# Interface swaps in a minibinder against a Christensenella HNH domain protein

## The starting design

The starting design is a 68-residue helical minibinder directed at an HNH domain-containing protein from Christensenella.

Target sequence: MKKASTKACEISPEVKRAVAERDGGICVVCGRNVGLPEGHYVPRSKLGMGIPENIVCICRECHEKQHARGCGELVRRRMKEYLEEKYPGFPDEDRVYHKYPEELRL

Starting binder sequence: QKLLSLEELEEFAKKIIKEEGEKYSAKEIVKLFLALAAKYSKSPSEQYLYAQRIYRFYRKEKEKRKKQ

Predicted complex (target, then binder):
């Protein structure tokens, strides 16, 4: 059985389809038509949720740059700007899985 | 009743918490929400998004009652 954090942070097929449709298969960072709906804005390593409000289509090259020092900040800024445009006012707190008491491990 | 979305189900849960929250634990409300949410979404991440919002709302309301 998967942990709650794994379930919350995995990108379900349903979410992948929704993100791909939303973004048109285009990398939201560079605009090339090779974006995959697998880019966590808040990374999975930081418990970034697998929800449309935290996922974008992104190409391999830009995805790798997201974690790099220097240029990674520009990638992350563009991802956030894009998500803010699509979901105005969506709070950053909701992009992250929080370890609540046992109520959320059901 | 016509619950058309996870957003509407969330608002329903918040209403119960405001009106009858002292009758139920956070666990009871979140567990009921997750059981109902499965009817409207097959995405665990989306279900957990709303469950987290409901849990935070419950805690805020409980804090308010303790400070009155």
């Amino acid at each position: 059985m998967k942990k709650a954090s794994t379930k919350a942070c995995e990108i379900s097929p349903e979410v992948k389809r929704a993100v791909a449709e939303r973004d048109g298969g285009i990398c939201v960072v560079c605009g090339r038509n090779v974006g995959l709906p697998e880019g966590h804005y808040v990374p999975r390593s930081k418990l970034g949720m697998g929800i449309p409000e935290n996922i974008v289509c992104i190409c391999r090259e830009c995805h790798e740059k997201q974690h790099a020092r220097g240029c990674g900040e520009l990638v992350r800024r563009r991802m956030k700007e894009y998500l803010e445009e699509k979901y105005p006012g969506f709070p950053d707190e909701d992009r992250v899985y929080h370890k609540y008491p046992e109520e959320l491990r059901l | 009743q016509k619950l058309l979305s996870l957003e509407e189900l969330e608002e329903f849960a918040k209403k119960i918490i405001k009106e009858e929250g002292e009758k139920y634990s956070a666990k009871e409300i979140v567990k009921l929400f997750l059981a109902l949410a499965a009817k409207y979404s097959k995405s665990p991440s989306e279900q957990y998004l709303y469950a987290q919002r409901i849990y935070r709302f419950y805690r805020k309301e409980k804090e308010k009652r303790k400070k009155q």

Every structure and outcome described here is a computational prediction, and none has been measured.

Binder helix 3 supplies most of the interface. Its first turns lie against target K7, A8 and the G50–P52 loop, its middle meets target F90–D94, and it continues past target V96–P101. Binder helix 2 rests against the target's C-terminal tail. Each mutant combines several swaps in the binder and is compared with the parent, the best design up to that point.

## The first turns of helix 3

The first mutant carries K42R, S45L, L49M and Q52E. In the parent, K42 makes a backbone hydrogen bond to target E14, and S45 bonds to the backbone of target G50. L49 sits against target I51, F90 and D94, while Q52 bonds to the backbone of target V96 and H98. The calculation strongly disfavors this mutant and finds no reliable pose. Leucine may crowd the G50 loop, and glutamate cannot donate hydrogen bonds as glutamine does, but the effects cannot be separated.

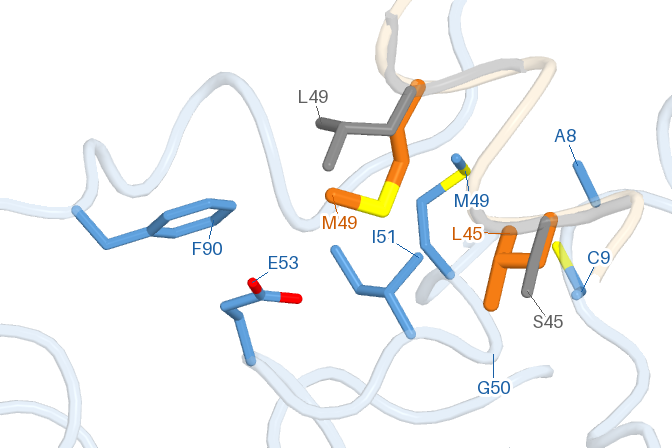
S45L and L49M laid onto the parent's pose near target A8, G50, I51 and F90, with old side chains gray, new ones orange and target residues blue. Here and below, any dashes link polar atoms that lie close in one sampled model; the text counts only contacts that most of the models share.

V30A, S45A and E46Y replace a valine touching target L104, the serine bonded to target G50, and a glutamate beside target P52 and the like-charged E14. The score is essentially unchanged. A30 still reaches target L104, and Y46 lies along target I51–E53, hydrogen bonding to E53. These gains may offset the lost bonds from binder positions 42 and 45. The parent is retained.

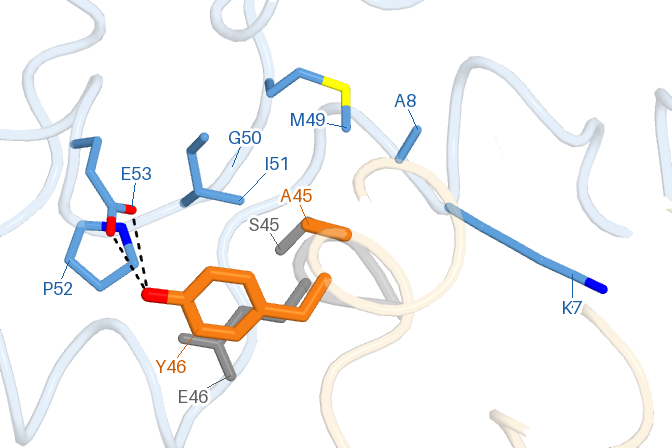
S45A and E46Y beside target A8, G50, I51, P52 and E53.

The next mutant pairs F33L, at a helix 2 position without steady target contact, with Y48Q, which removes a ring lying against target A4, K7 and A8. The calculation is indifferent, so the parent stays. Q48 touches target A8, M49 and Y97 and bonds to the H98 backbone, while binder K42 loses its bond to target E14. One set of contacts appears to be traded for another of similar value.

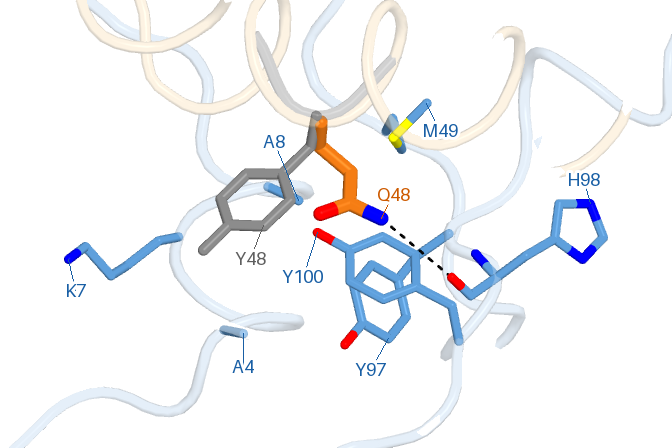
Y48Q among target A4, K7, A8, M49, Y97 and H98.

L34Y enlarges a helix 2 residue with no regular target contact, and S45G removes the side chain beside target A8 and G50. This pair is inferior by the score, with no dependable placement of the binder. Losing the serine's hydrogen bond is an incomplete explanation, since the mutant containing S45A also lacks it and matches the parent.

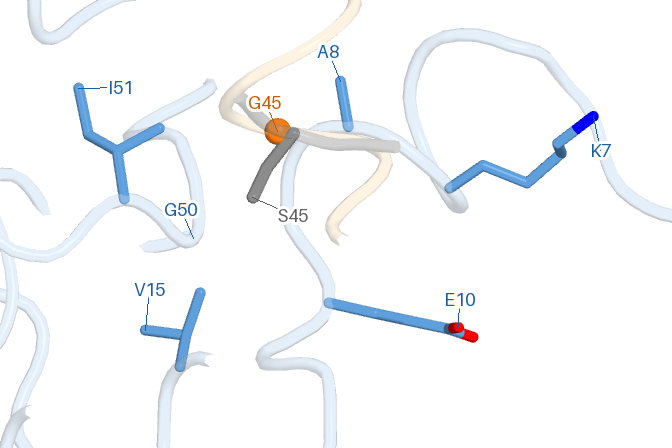
S45G near target K7, A8, G50 and I51.

## Helix 3 and the acidic patch

E46M, Y55W and R56Q span helix 3. E46 neighbors target P52, and Y55 rests on target Y100 and P101. R56 forms salt bridges with target E93 and D94 and a hydrogen bond with Y100. The combination is predicted to destabilize the complex, and its pose is uncertain. Neutral glutamine cannot form salt bridges, a plausible cost, although the larger tryptophan could also interfere.

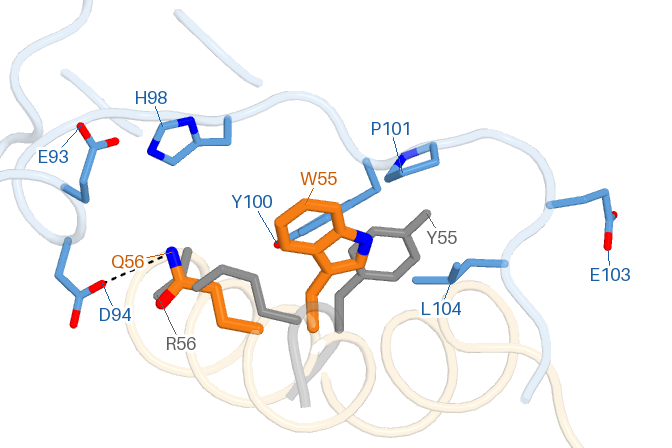
R56Q and Y55W with target E93, D94, Y100 and P101.

Another mutant combines K42M and S43A, in the loop near target E14, with Q52A and R53F. Q52 bonds to the backbone of target V96 and H98, and R53 pairs with target D94. It is far inferior by the score and yields no trustworthy model. Neither alanine nor phenylalanine can reproduce those polar interactions, which probably matters.

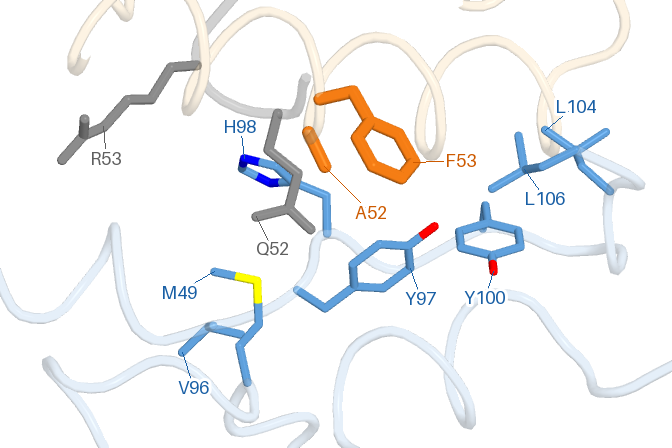
Q52A and R53F near target V96, Y97, H98 and Y100.

V30A shortens the residue touching target L104, while R53F and R56I replace the arginines facing target E93 and D94. A large destabilization is predicted, and no clear binding mode emerges. Because V30A appears earlier in a neutral mutant, the likelier cause is that hydrophobic side chains leave the target's carboxylates without partners.

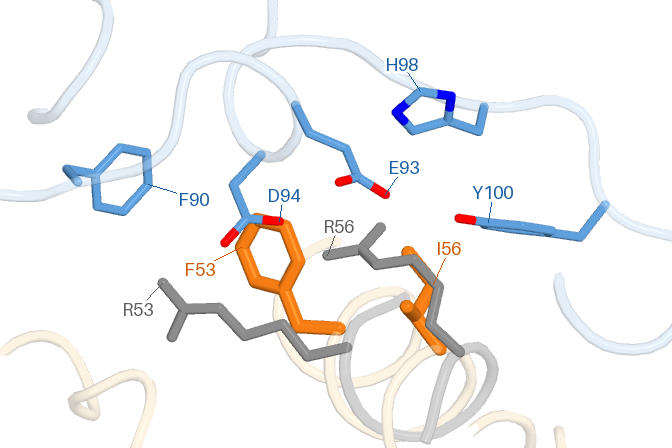
R56I and R53F laid onto the parent's pose beside target F90, E93 and D94.

S41G changes a loop residue that grazes target E14. It comes with S45A, beside target G50, and L49D, at the contact with target I51, F90 and D94. The calculation heavily disfavors the set and cannot settle on a pose. Aspartate would put a negative charge against hydrophobic residues and next to another acid, making it the leading suspect.

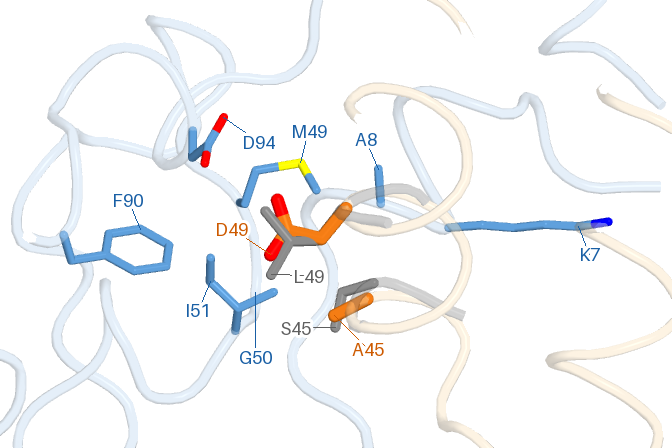
S45A and L49D laid onto the parent's pose near target G50, I51, F90 and D94.

S41P and S45T alter the serines near target E14 and G50, and R56E reverses the charge facing target E93 and D94. By the score, the mutant is much inferior, and its placement is unreliable. Repulsion between acids is a reasonable inference, though proline may also distort the binder's loop.

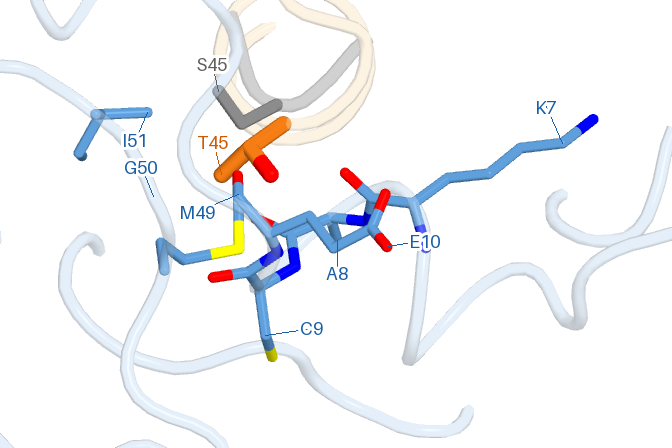
S45T laid onto the parent's pose near target K7, A8 and G50.

## Helix 2 and the faces of helix 3

V30H and K31H change the helix 2 residues touching target L104 and L106, and R56L replaces the arginine paired with target E93 and D94. Together they are predicted to destabilize the complex severely, leaving no credible pose. Loss of the arginine's charge would fit the other results at position 56, but the histidines may contribute.

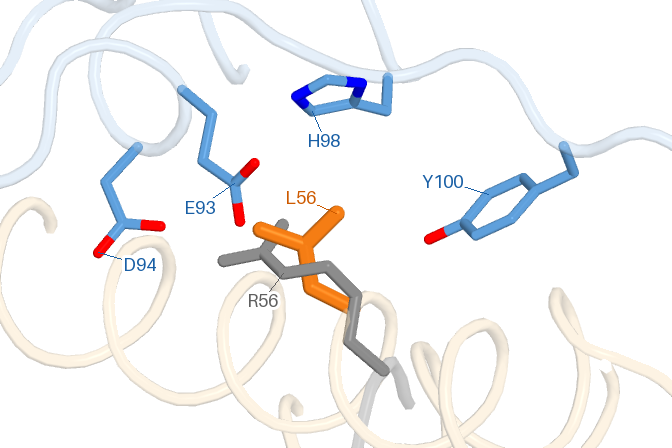
R56L beside target E93, D94, H98 and Y100.

V30G removes the side chain on target L104, S41A changes the serine near target E14, and L49N replaces the leucine against target I51 and F90. This mutant is strongly disfavored by the calculation, which gives no firm docking arrangement. Asparagine probably suits that hydrophobic surface poorly, and glycine could loosen helix 2.

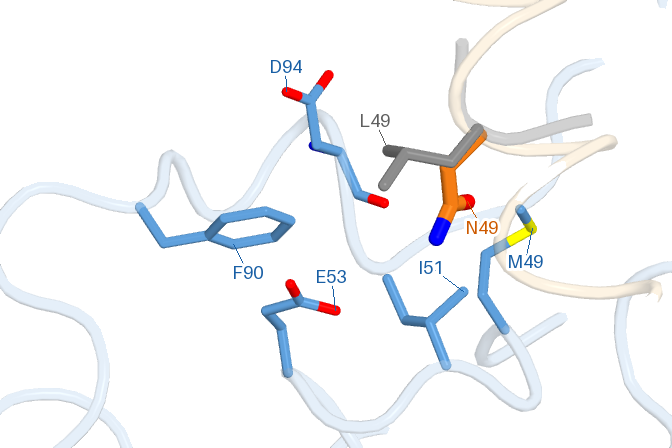
L49N laid onto the parent's pose near target I51, F90 and D94.

L34Y and S45G return, now with Y48Q and F57L. In the parent, L34 and F57 have no lasting target contacts, S45 bonds to target G50, and Y48 covers target A4, K7 and A8. The mutant is superior by the score and becomes the parent. Y34 reaches target L106, G45 only skims the target, and Q48 fits against target A8, M49 and Y97. Since L34Y and S45G are disfavored as a pair, adding Y48Q and F57L makes the difference. The glutamine is the likelier contributor because L57 stays off the interface, although its earlier neutral result suggests dependence on context.

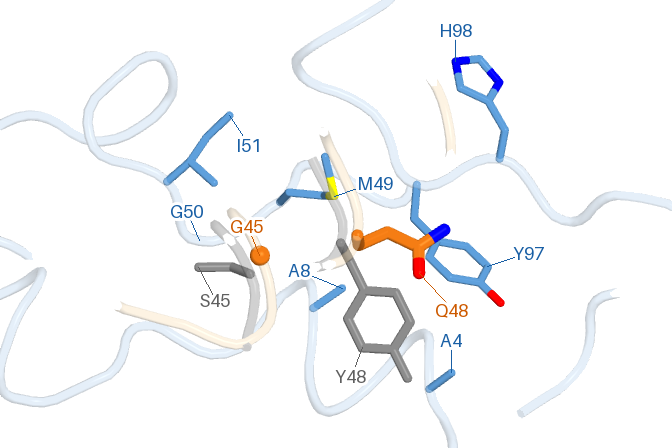
Y48Q and S45G with target A4, A8, M49, G50 and Y97.

## The edges of the interface

E46N, A51V and R59K all lie in helix 3. E46 now only brushes target I51, and the other two lack steady contacts. The calculation favors this mutant, and all three swaps are carried forward. K59 touches target L106, N46 lies lightly against target E14, V15, I51 and P52, and the binder's S41–S43 loop gains hydrogen bonds to E14. Removing the acid at position 46 may let the loop approach that glutamate.

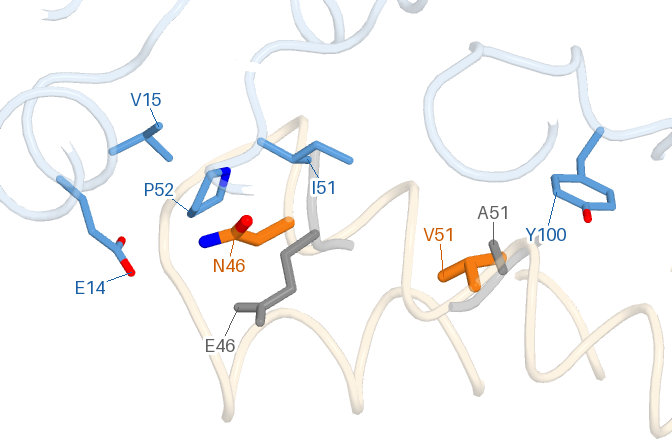
E46N and A51V with target E14, V15, I51, P52 and Y100.

Y50H and K62L change helix 3 residues that make no consistent contact with the target. The pair is predicted to stabilize the complex and joins the parent. Neither new side chain engages the target, so the contacts do not explain the gain.

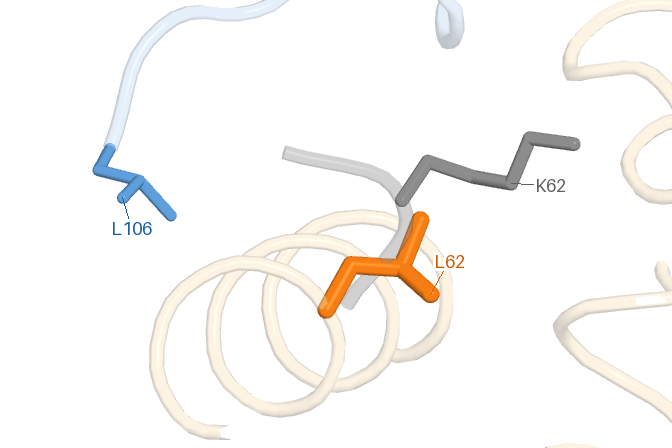
K62L with target L106.

N46Y enlarges the residue skimming target E14, V15, I51 and P52. Q48S shortens the one that touches target A8, M49 and Y97 and, in this parent, bonds to the H98 backbone. The result is far inferior by the score. The pose shifts, with Y46 bonding to target E53 and S48 retaining only target Y97. Binder S41 and S43 lose their bonds to target E14, and binder L49 leaves target I51. Serine appears too short to do the glutamine's work, and the tyrosine may displace its neighbors.

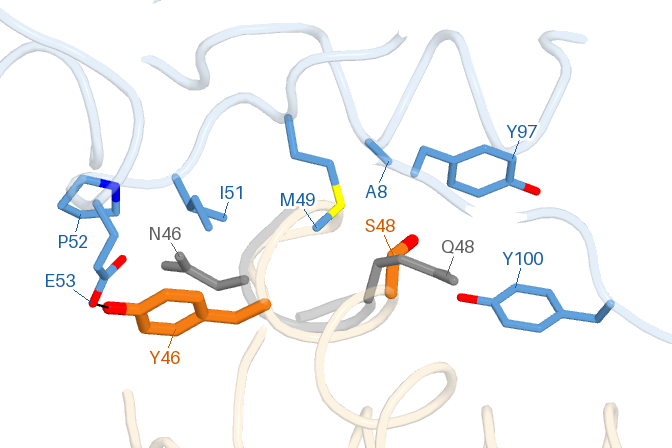
Q48S and N46Y near target M49, I51, P52, E53 and Y97.

N46Y is next combined with the reversions Y34L and K59R. Besides the light contacts of N46, the parent has Y34 on target P101 and K59 on target L106. Here the calculation predicts substantial destabilization. L34 disengages and R59 only grazes target P101. Y46 again bonds to target E53, with the same losses at target E14 and I51. Tyrosine may therefore compete with the S41 and S43 bonds, which the starting design did not have to lose when E46Y was part of a neutral mutant.

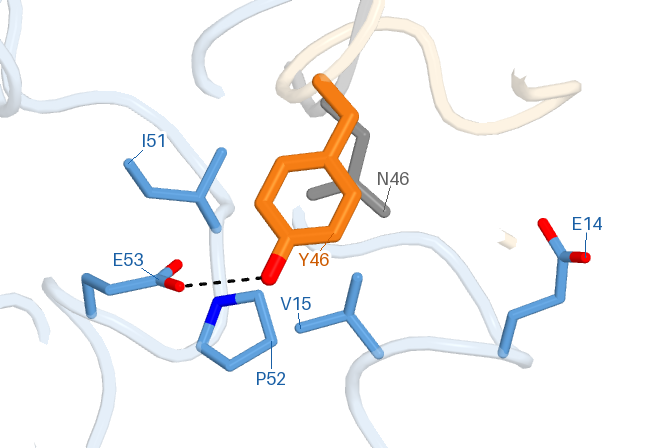
N46Y among target E14, V15, I51, P52 and E53.

## The helical bundle and the central contacts

L9G, A37F and I54G place one swap in each binder helix, all at positions without steady target contact. This mutant is favored by the calculation and becomes the parent. The new residues also stay off the target, but binder L3 now meets target E14 and V15, and binder L6 meets target F90. The S41 and S43 bonds to target E14 disappear. Repacking of the bundle may bring the binder's N-terminus to the interface, replacing polar contacts with hydrophobic ones.

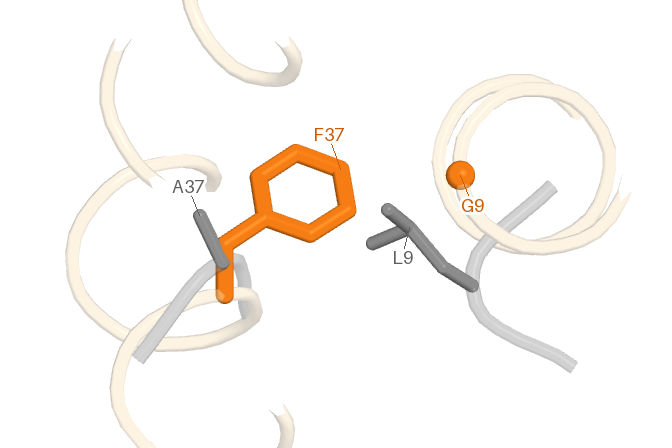
L9G and A37F with the old binder laid onto the new pose, and no target residue close enough to be drawn.

A26I, S43V, R53H and Y55K follow. A26 lies just within reach of target E102, S43 bonds to target S12, and R53 pairs with target D94. Y55 rests on target P101 and E102 and bonds to the E102 backbone. The mutant proves much inferior by the score, with no reliable pose. Probable costs include the serine's hydroxyl, the arginine's charge and the ring against proline.

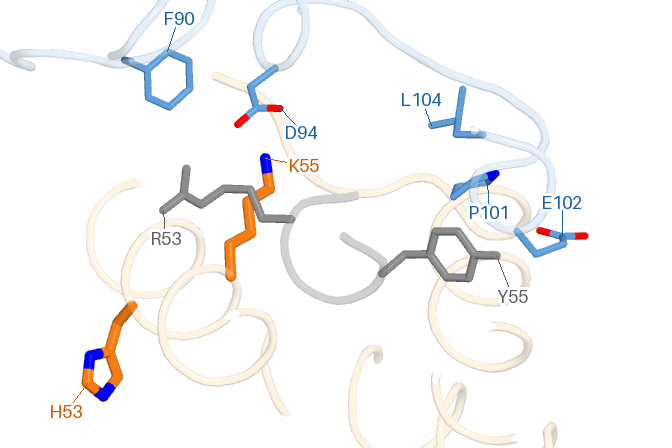
Y55K and R53H laid onto the parent's pose near target D94, P101 and E102.

Y34R replaces a residue grazing target K99 and P101, and Q52A removes the amide bonded to the backbone of target V96 and H98. R53E and R56K alter the arginines paired with target D94. The calculation disfavors this set by a wide margin and leaves its position unresolved. Lost hydrogen bonds and an acid facing D94 could account for this, so whether lysine would suffice at position 56 remains open.

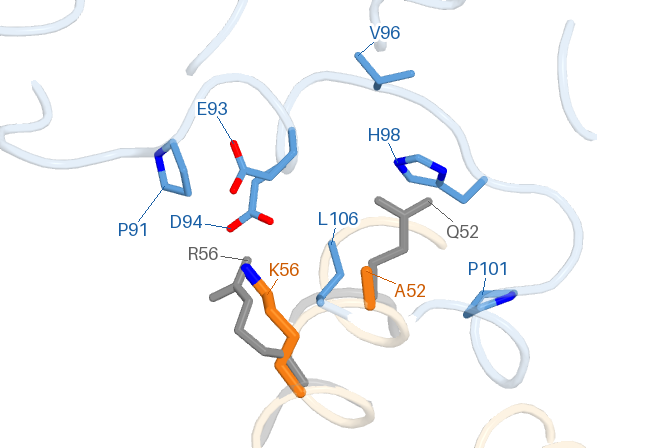
Q52A and R56K laid onto the parent's pose near target E93, D94, V96 and H98.

## What the predictions favor at this site

The best design is the mutant that adds L9G, A37F and I54G. It also inherits L34Y, S45G, E46N, Y48Q, Y50H, A51V, F57L, R59K and K62L. It is far superior to the start by the score, and its interface is predicted with confidence.

Final binder sequence: QKLLSLEEGEEFAKKIIKEEGEKYSAKEIVKLFYALFAKYSKSPGNQQLHVQRGYRLYKKELEKRKKQ

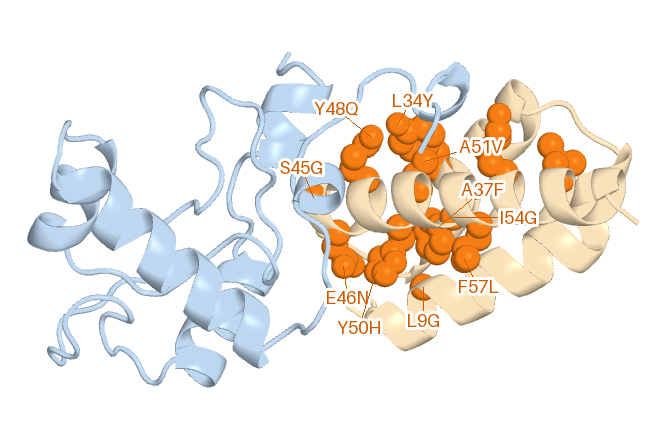
The final complex, with the target pale blue, the binder pale orange and side chains that differ from the start as orange spheres.

The predictions favor an interface centered on binder helix 3. It needs a hydrophobic leucine at 49 against target I51 and F90, a glutamine at 52 bonding to the backbone of target V96 and H98, and arginines at 53 and 56 facing target D94. Tyrosine at 55 suits target P101 and E102. Every mutant altering these positions is disfavored, although none changes one alone.

Around this center, the models favor glutamine at 48 reaching target M49, Y97 and H98, and serine at 43 bonding to target S12. Binder L3 and L6 add hydrophobic contact at target V15 and F90, while V30 and V51 rest against target P101. Positions away from the interface also matter, possibly by shaping the bundle.

The calculations argue against acids facing target E93 and D94, polar residues at binder position 49, and loss of the amide at 52 or the positive charges at 53 and 56. Tyrosine at 46 also appears best avoided in the later parents, where its own new contacts come with losses nearby.